# Designing a minibinder against an oyster phospholipase A2

The target is a phospholipase A2 from the oyster family, Ostreidae, a type of enzyme that hydrolyses phospholipids. The sequence may represent just one domain.

Target sequence: MHSNAIAKLGLVEQYAGRRKRDLTQFGHMIYSSTGRDPFEFIDYGNWCGLGGNGSVIDAIDECCFHHDNCYAVIIGIPACGSVYTTKYNFNISKGEIECHDERPCERALCNCDRRASLCFHANRKAYNSTNKGILAKLISKLLKGFSIKKRIPIQAE

Starting 90-residue minibinder: MSELERLPLEEAARRAREAYRRAREGRRPLFMPPPPDYELVEAYYLDGASPESVLEILFEDELPADEVHYGLAYDDRGRPFLLVFRRRPR

The two are predicted to dock like this:
């Protein structure tokens, strides 16, 4: 019943108007792994965010390509439910992400997100804001018209 | 790992091309072939394997997502098989 657009809208609303420690489970992993706002990854390249097609354009986009494929494999397993609404259990300790579920589908979904986060960490210096999607670029230009300054990127190490 | 029947890689490659074609045409669970710098290194029949066993194989190592690529597909008789691709050394 619920669509991917509803889940992504919830993330955007929480980020824009409210602060919560666990905005999304994947978002928490992304922030922990990269120091970047998870919103910077929901419309990036050809594969990060809603949908996906075309060529992989950089190392960050490649992380997303494999993440999308990881989800597709789980979707292909009959015992698993929706990857977009399934919650899992994890923690982050000393920079390590640990997935805790006993149920295999939840464990696998957590690991898809964990692997992507490790990939983003390993490739964090390749992040290039010019590779944001057309919608993200348009929104950014509108916000810059209201004098919003870019923050200095968070230290990669 | 020793519990799953391995496919010879030549046979696995042939079946992977067929499975990709069927998945694209049939709107089945997506199997996306990996980029050209990945190579098929293992393949397994999953007959009799539990979903838990399959998922354990998929996530046994600690590698980042851009160093391994998996495919789960079905042959023309509905038999599931798992494909494991690895990025060639850079």
């Amino acid at each position: 019943m619920h669509s991917n657009a509803i889940a992504k809208l919830g993330l955007v609303e929480q980020y824009a108007g409210r602060r919560k420690r666990d905005l999304t489970q994947f978002g928490h992993m992304i922030y922990s792994s990269t120091g970047r706002d998870p919103f910077e990854f929901i419309d990036y390249g050809n594969w990060c965010g809603l949908g996906g097609n075309g060529s992989v354009i950089d190392a960050i986009d490649e992380c997303c390509f494999h993440h999308d494929n990881c989800y597709a494999v789980i979707i292909g397993i009959p015992a698993c439910g929706s990857v977009y609404t399934t919650k899992y259990n994890f923690n982050i300790s000393k920079g390590e992400i640990e997935c805790h579920d006993e149920r295999p589908c939840e464990r696998a979904l957590c690991n898809c997100d964990r692997r992507a986060s490790l990939c983003f960490h390993a490739n964090r210096k390749a992040y290039n804001s010019t590779n944001k999607g057309i919608l993200a670029k348009l929104i950014s230009k509108l916000l810059k018209g209201f004098s919003i300054k870019k923050r200095i990127p968070i230290q990669a190490e | 790992m020793s519990e799953l029947e391995r496919l010879p890689l030549e046979e696995a490659a042939r079946r992977a091309r067929e499975a990709y074609r069927r998945a694209r045409e049939g709107r089945r669970p997506l199997f996306m072939p990996p980029p050209p710098d990945y190579e098929l290194v293992e393949a397994y029949y999953l007959d009799g394997a539990s979903p838990e066993s399959v998922l354990e194989i998929l996530f046994e190592d600690e590698l980042p997502a851009d160093e391994v690529h998996y495919g789960l597909a079905y042959d023309d008789r509905g038999r599931p098989f798992l494909l494991v691709f690895r990025r060639r050394p850079r």

The site is mostly helical. One stretch of the target runs from E62 to G76 and another from P104 to N123, with loop residues such as W47 and I77 nearby. All structures here are predictions, and each verdict on binding is computed from the modelled interface, not measured.

## Trial 1: M32R + F59Q

M32R + F59Q is predicted to improve binding over the starting design. In a binder loop, R32 keeps methionine's contacts with target W47 and F65 but leaves D68 and N69. In helix 2, F59 lay against target C70, A108, N111 and R115, whereas the polar Q59 rests on R107. Binder P64 also gains contact with target L118. Neither replacement can be credited alone, and the pair becomes the current lead.

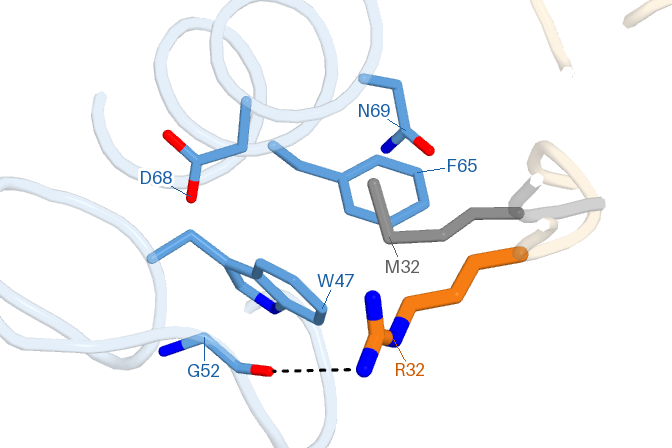
M32R near target W47, F65, D68 and N69, with the old side chain gray, the new one orange and target residues blue. Only one of the repeated predictions is pictured each time, with dashes for its possible hydrogen bonds; a bond that most other predictions lack is treated as absent in the text.

## Trial 2: L30I + Y38I + E52D + L58A

With L30I + Y38I + E52D + L58A, computed binding goes down sharply, and no reliable pose emerges. In the lead, binder Y38 hydrogen-bonds to target E62 and H66, E52 touches P104, L58 lies against V73, and L30 only grazes N69. Losing the ring at 38 or the hydrophobic bulk at 58 could be costly, but the causes cannot be separated. The lead stands.

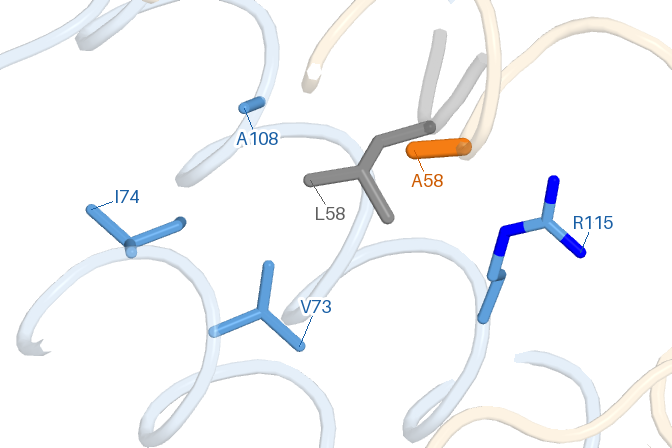
L58A beside target V73, I74, A108 and R115.

## Trial 3: Y38F + Q59W + D66S + V68I

Computed binding goes up with Y38F + Q59W + D66S + V68I. On strand 1, F38 loses tyrosine's hydrogen bonds but still lies against target H66. W59 keeps the contact with target R107, a good partner for a broad aromatic ring, and adds a backbone hydrogen bond with N111. S66 gives up aspartate's hydrogen bond to target N123 and most of its contact with C119, while position 68 stays peripheral.

All four replacements carry forward. Whichever drives the gain, this combination manages without the lost hydrogen bonds.

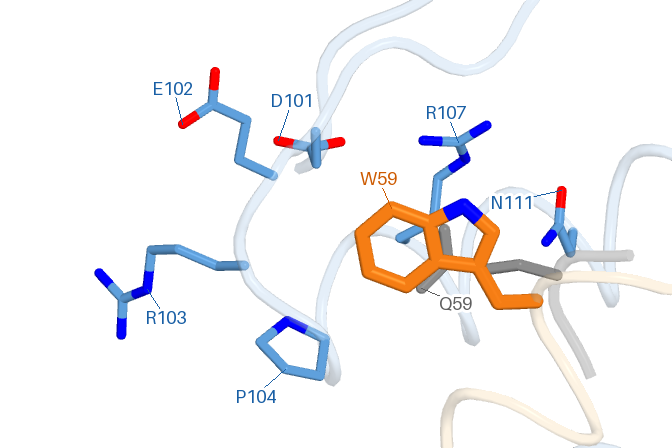
Q59W near target P104, R107 and N111.

## Trial 4: W59F

W59F is predicted to impair binding severely. The model cannot place the variant with confidence, so the lead keeps W59, which engages target R107 and N111. Phenylalanine is smaller and lacks tryptophan's ring NH. Since the starting design docks with F59 and an earlier lead with Q59, the need for tryptophan probably depends on the rest of the binder.

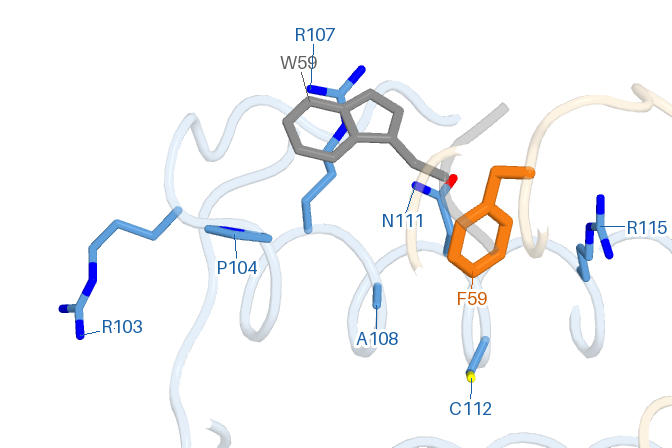
W59F near target P104, R107, A108 and N111.

## Trial 5: P64F

P64F sends computed binding down. The binder's loop proline rests on target L118 and C119, but phenylalanine meets C70 and R115 instead, and the pose shifts. Binder W59 and A65 gain contacts, while R32 loses target F65, F38 loses H66 and L58 loses A108. The bulky ring seems to be accommodated at the expense of the wider fit. The lead is unchanged.

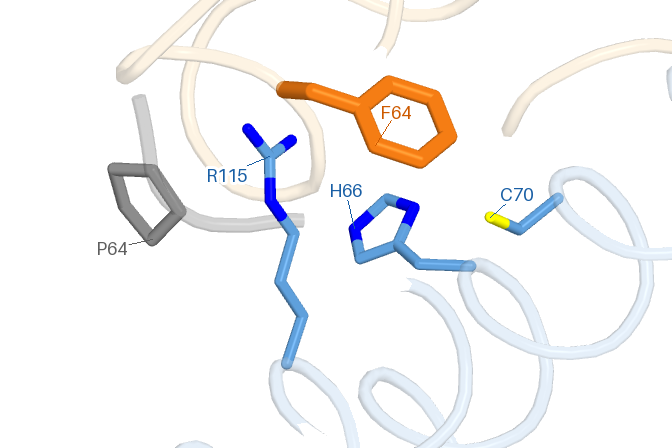
P64F with target H66, C70 and R115, the old binder laid onto the new pose.

## Trial 6: A65K

For A65K, computed binding goes far down, with no dependable pose. The lead's A65 sits in a loop against target R115 and C119, close enough for a backbone-to-backbone hydrogen bond with R115. Lysine probably lacks room there, and it would bring positive charge next to an arginine. Alanine stays.

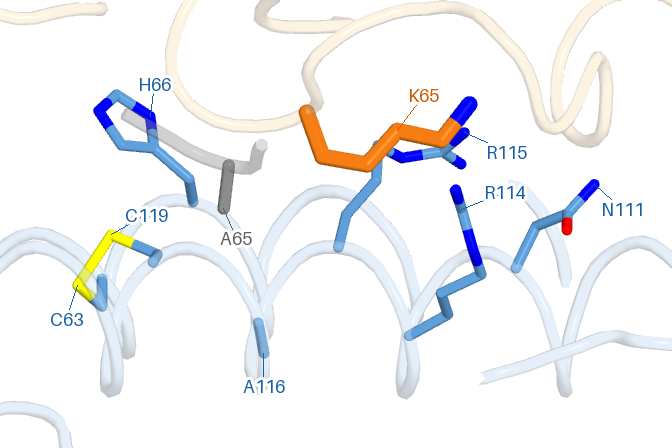
A65K laid onto the earlier design's pose, near target R114, R115 and C119.

## Trial 7: R28Q + L55A

R28Q + L55A is predicted to impair binding. Binder position 28 makes no lasting target contact with either residue. L55, in helix 2, spans target I77, P104, C105 and A108, while alanine reaches only P104. Among the accompanying shifts, binder P51 gains target P104 and W59 loses its hydrogen bond with N111. Underfilling this hydrophobic patch is the likelier cause, though L55A is not tested alone. Neither replacement is kept.

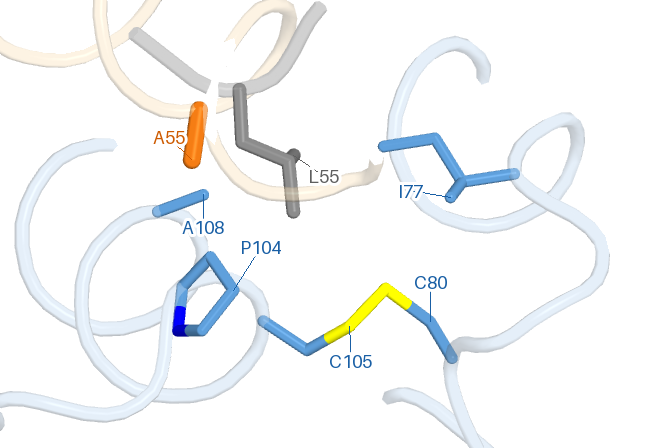
L55A facing target I77, C80, P104, C105 and A108.

## Trial 8: A65G + R87G

Computed binding goes down steeply with A65G + R87G, and the variant has no trustworthy pose. Glycine removes the methyl group that binder A65 sets against target R115 and C119. On strand 3, it removes the salt bridge from binder R87 to target E62. Either loss, or the added backbone flexibility, could be responsible. The lead holds.

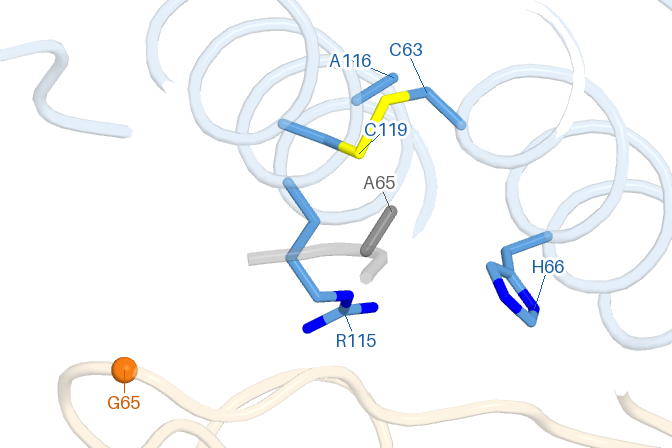
A65G laid onto the earlier design's pose, near target R115, A116 and C119.

## Trial 9: R17A + E56R + P64E

R17A + E56R + P64E is predicted to improve binding greatly. Binder positions 17 and 56, in helices 1 and 2, have no persistent target contact before or after. E64 retains proline's contacts with target L118 and C119. Nearby, binder D61 gains a salt bridge with target R115, and W59 settles against A108 and N111 while losing its hydrogen bond with N111.

An acidic, more flexible loop may suit this arginine-rich helix, although no replacement is isolated. All three enter the current lead.

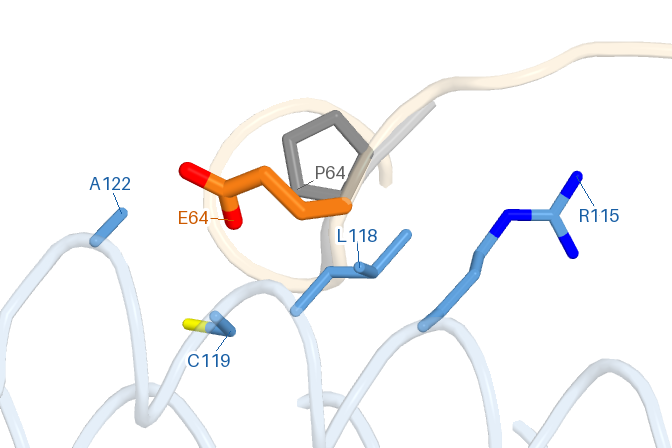
P64E beside target R115, L118, C119 and A122.

## Trial 10: L46V

With L46V, computed binding goes up. Neither residue at this binder loop position has regular contact with the target, and the only change is that binder I68 loses contact with target R115. The contacts do not explain the gain, but V46 carries forward.

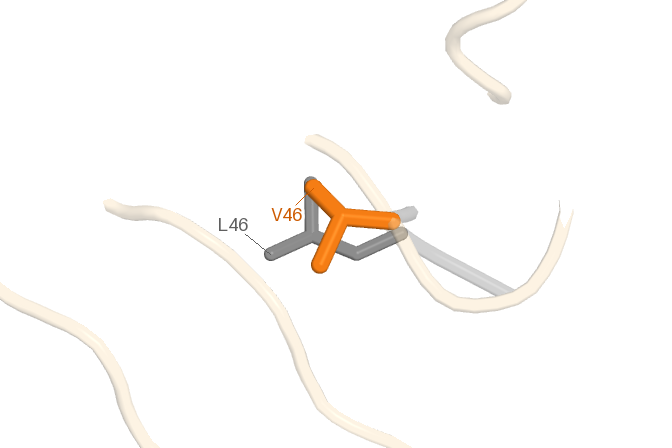
L46V, with no target residue close enough to draw.

## Trial 11: Y45W

Y45W leaves computed binding about the same. Both aromatic residues stay clear of the target on binder strand 1, so the larger ring has nothing new to engage. The lead keeps Y45.

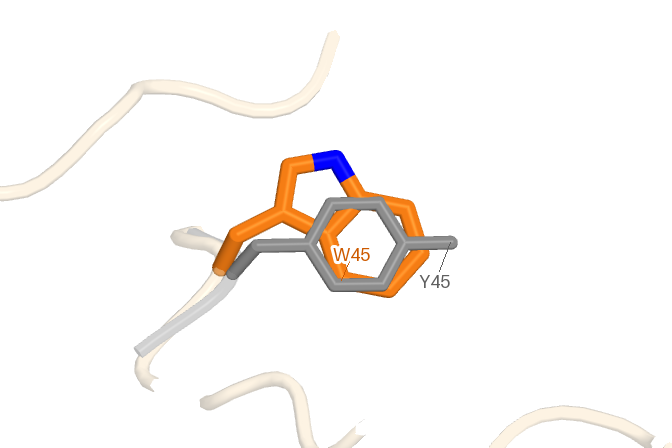
Y45W, with no target residue within drawing range.

## Trial 12: R15L

R15L is predicted to improve binding. This helix 1 position is off the interface with either residue, yet contacts change elsewhere. Binder W59 gains a hydrogen bond to the backbone of target P104 and loses contact with N111. Binder E60 gains a salt bridge and a backbone hydrogen bond with target R115, as L63 and Y70 lose their hydrogen bonds to it. The effect is presumably indirect, perhaps through the binder's own fold. This becomes the current lead.

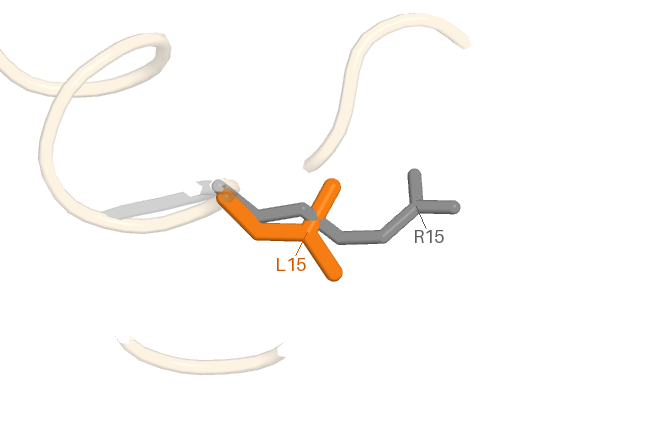
R15L, with no target residue near enough to show.

## Trial 13: H69K + Y70W

H69K + Y70W drives computed binding far down, leaving no credible pose. On the lead's strand 2, H69 fits against target F65, H66 and N69 and hydrogen-bonds to H66, while Y70 lies against R115. Lysine may fail to mimic the compact polar ring, or tryptophan may crowd the site. Both are dropped.

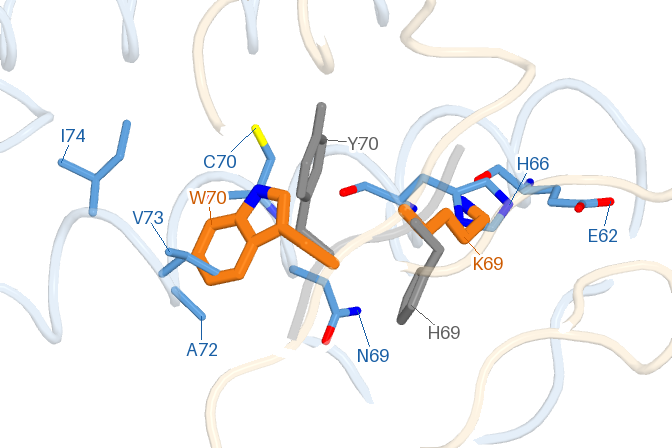
Y70W + H69K laid onto the earlier design's pose, near target H66, N69, C70 and V73.

## Trial 14: R32M + F38L + L63Q + Y70L

R32M + F38L + L63Q + Y70L is predicted to impair binding heavily, and its placement is uncertain. In the lead, R32 contacts target W47 and F65, and loop residue L63 only brushes R114, R115 and L118. Binder F38 and Y70 meet target H66 and R115 respectively. Leucine lacks their flat aromatic faces, a plausible but unproven cause. The lead remains.

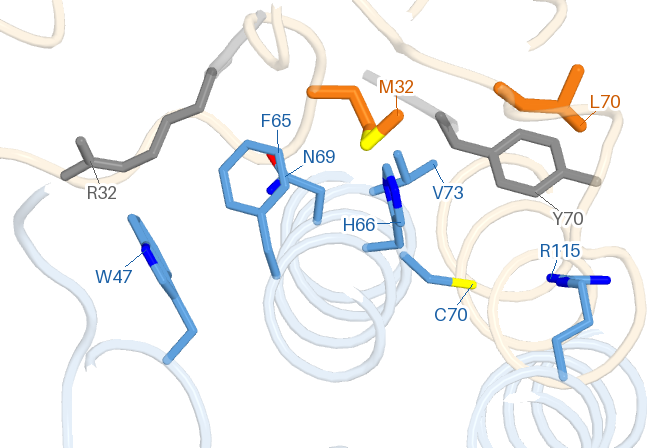
R32M + Y70L laid onto the earlier design's pose, near target W47, F65 and R115.

## Trial 15: F38I + E52N + E62D

Computed binding goes down markedly with F38I + E52N + E62D. Binder I38 only skims target E62 and H66, whereas phenylalanine lay against H66. N52 still touches target P104, and binder position 62 remains marginal to R114. Binder E60 also loses its backbone hydrogen bond with target R115.

Every variant lacking a ring at 38 fares much worse, which suggests the ring matters, though each carries other replacements. The lead is retained.

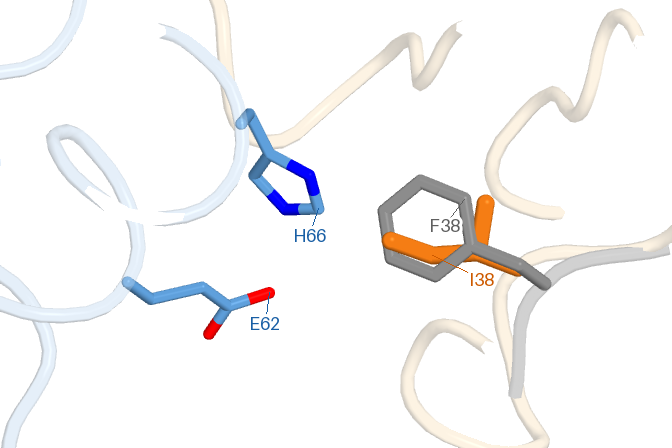
F38I beside target E62 and H66.

## Trial 16: E60S

E60S is predicted to impair binding strongly. The binder's loop glutamate forms a salt bridge and a backbone hydrogen bond with target R115, while serine makes only glancing contact with N111, R114 and R115. Binder E64 also loses target L118 and C119, and D61 trades its backbone hydrogen bond with R114 for a salt bridge with R107. The long acidic side chain appears to hold this loop in place, and E60 stays.

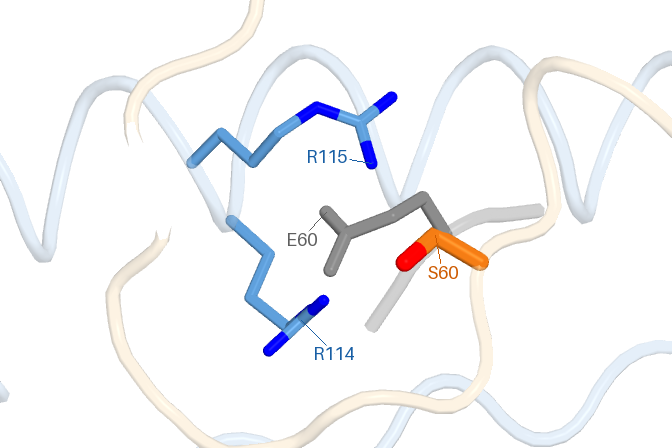
E60S beside target R114 and R115.

## What this target wants from a binder

The best design is the lead from trial 12, combining R15L + R17A + M32R + Y38F + L46V + E56R + F59W + P64E + D66S + V68I. Its modelled interface is confident, and its computed binding is far above that of the start.

Final sequence: MSELERLPLEEAARLAAEAYRRAREGRRPLFRPPPPDFELVEAYYVDGASPESVLRILWEDELEASEIHYGLAYDDRGRPFLLVFRRRPR

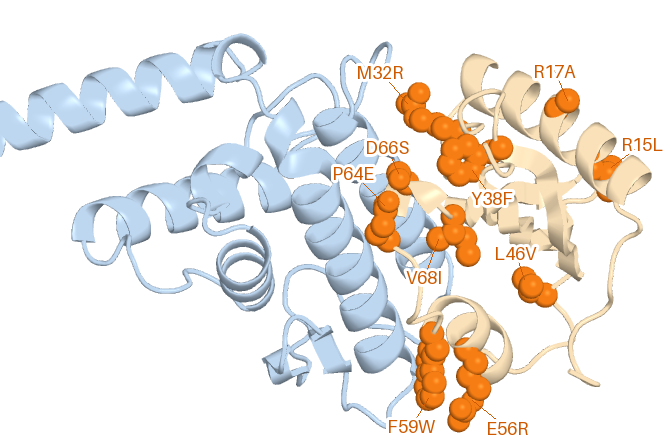
The final complex, with the target pale blue, the binder pale orange and side chains that differ from the start as orange spheres.

The predictions favor large hydrophobic side chains on binder helix 2: L55 on the patch around target I77 and A108, L58 against V73 and I74, and W59 along P104 and R107. In the following loop, they favor acidic E60 paired with target R115, small A65 close against R115 and C119, and glutamate or proline over phenylalanine at 64.

Around target H66, the favored designs present the rings of binder F38 and H69. They also keep binder Y70 against target R115, R32 on W47 and F65, and R87 paired with E62, though these preferences rest on grouped replacements. Off the interface, L15 and V46 each improve computed binding.

The clearest things to avoid, by these predictions, are serine at 60, lysine at 65, and phenylalanine at 64 or in place of W59. With less certainty, they also discourage shrinking L55 or L58 and removing the ring at 38.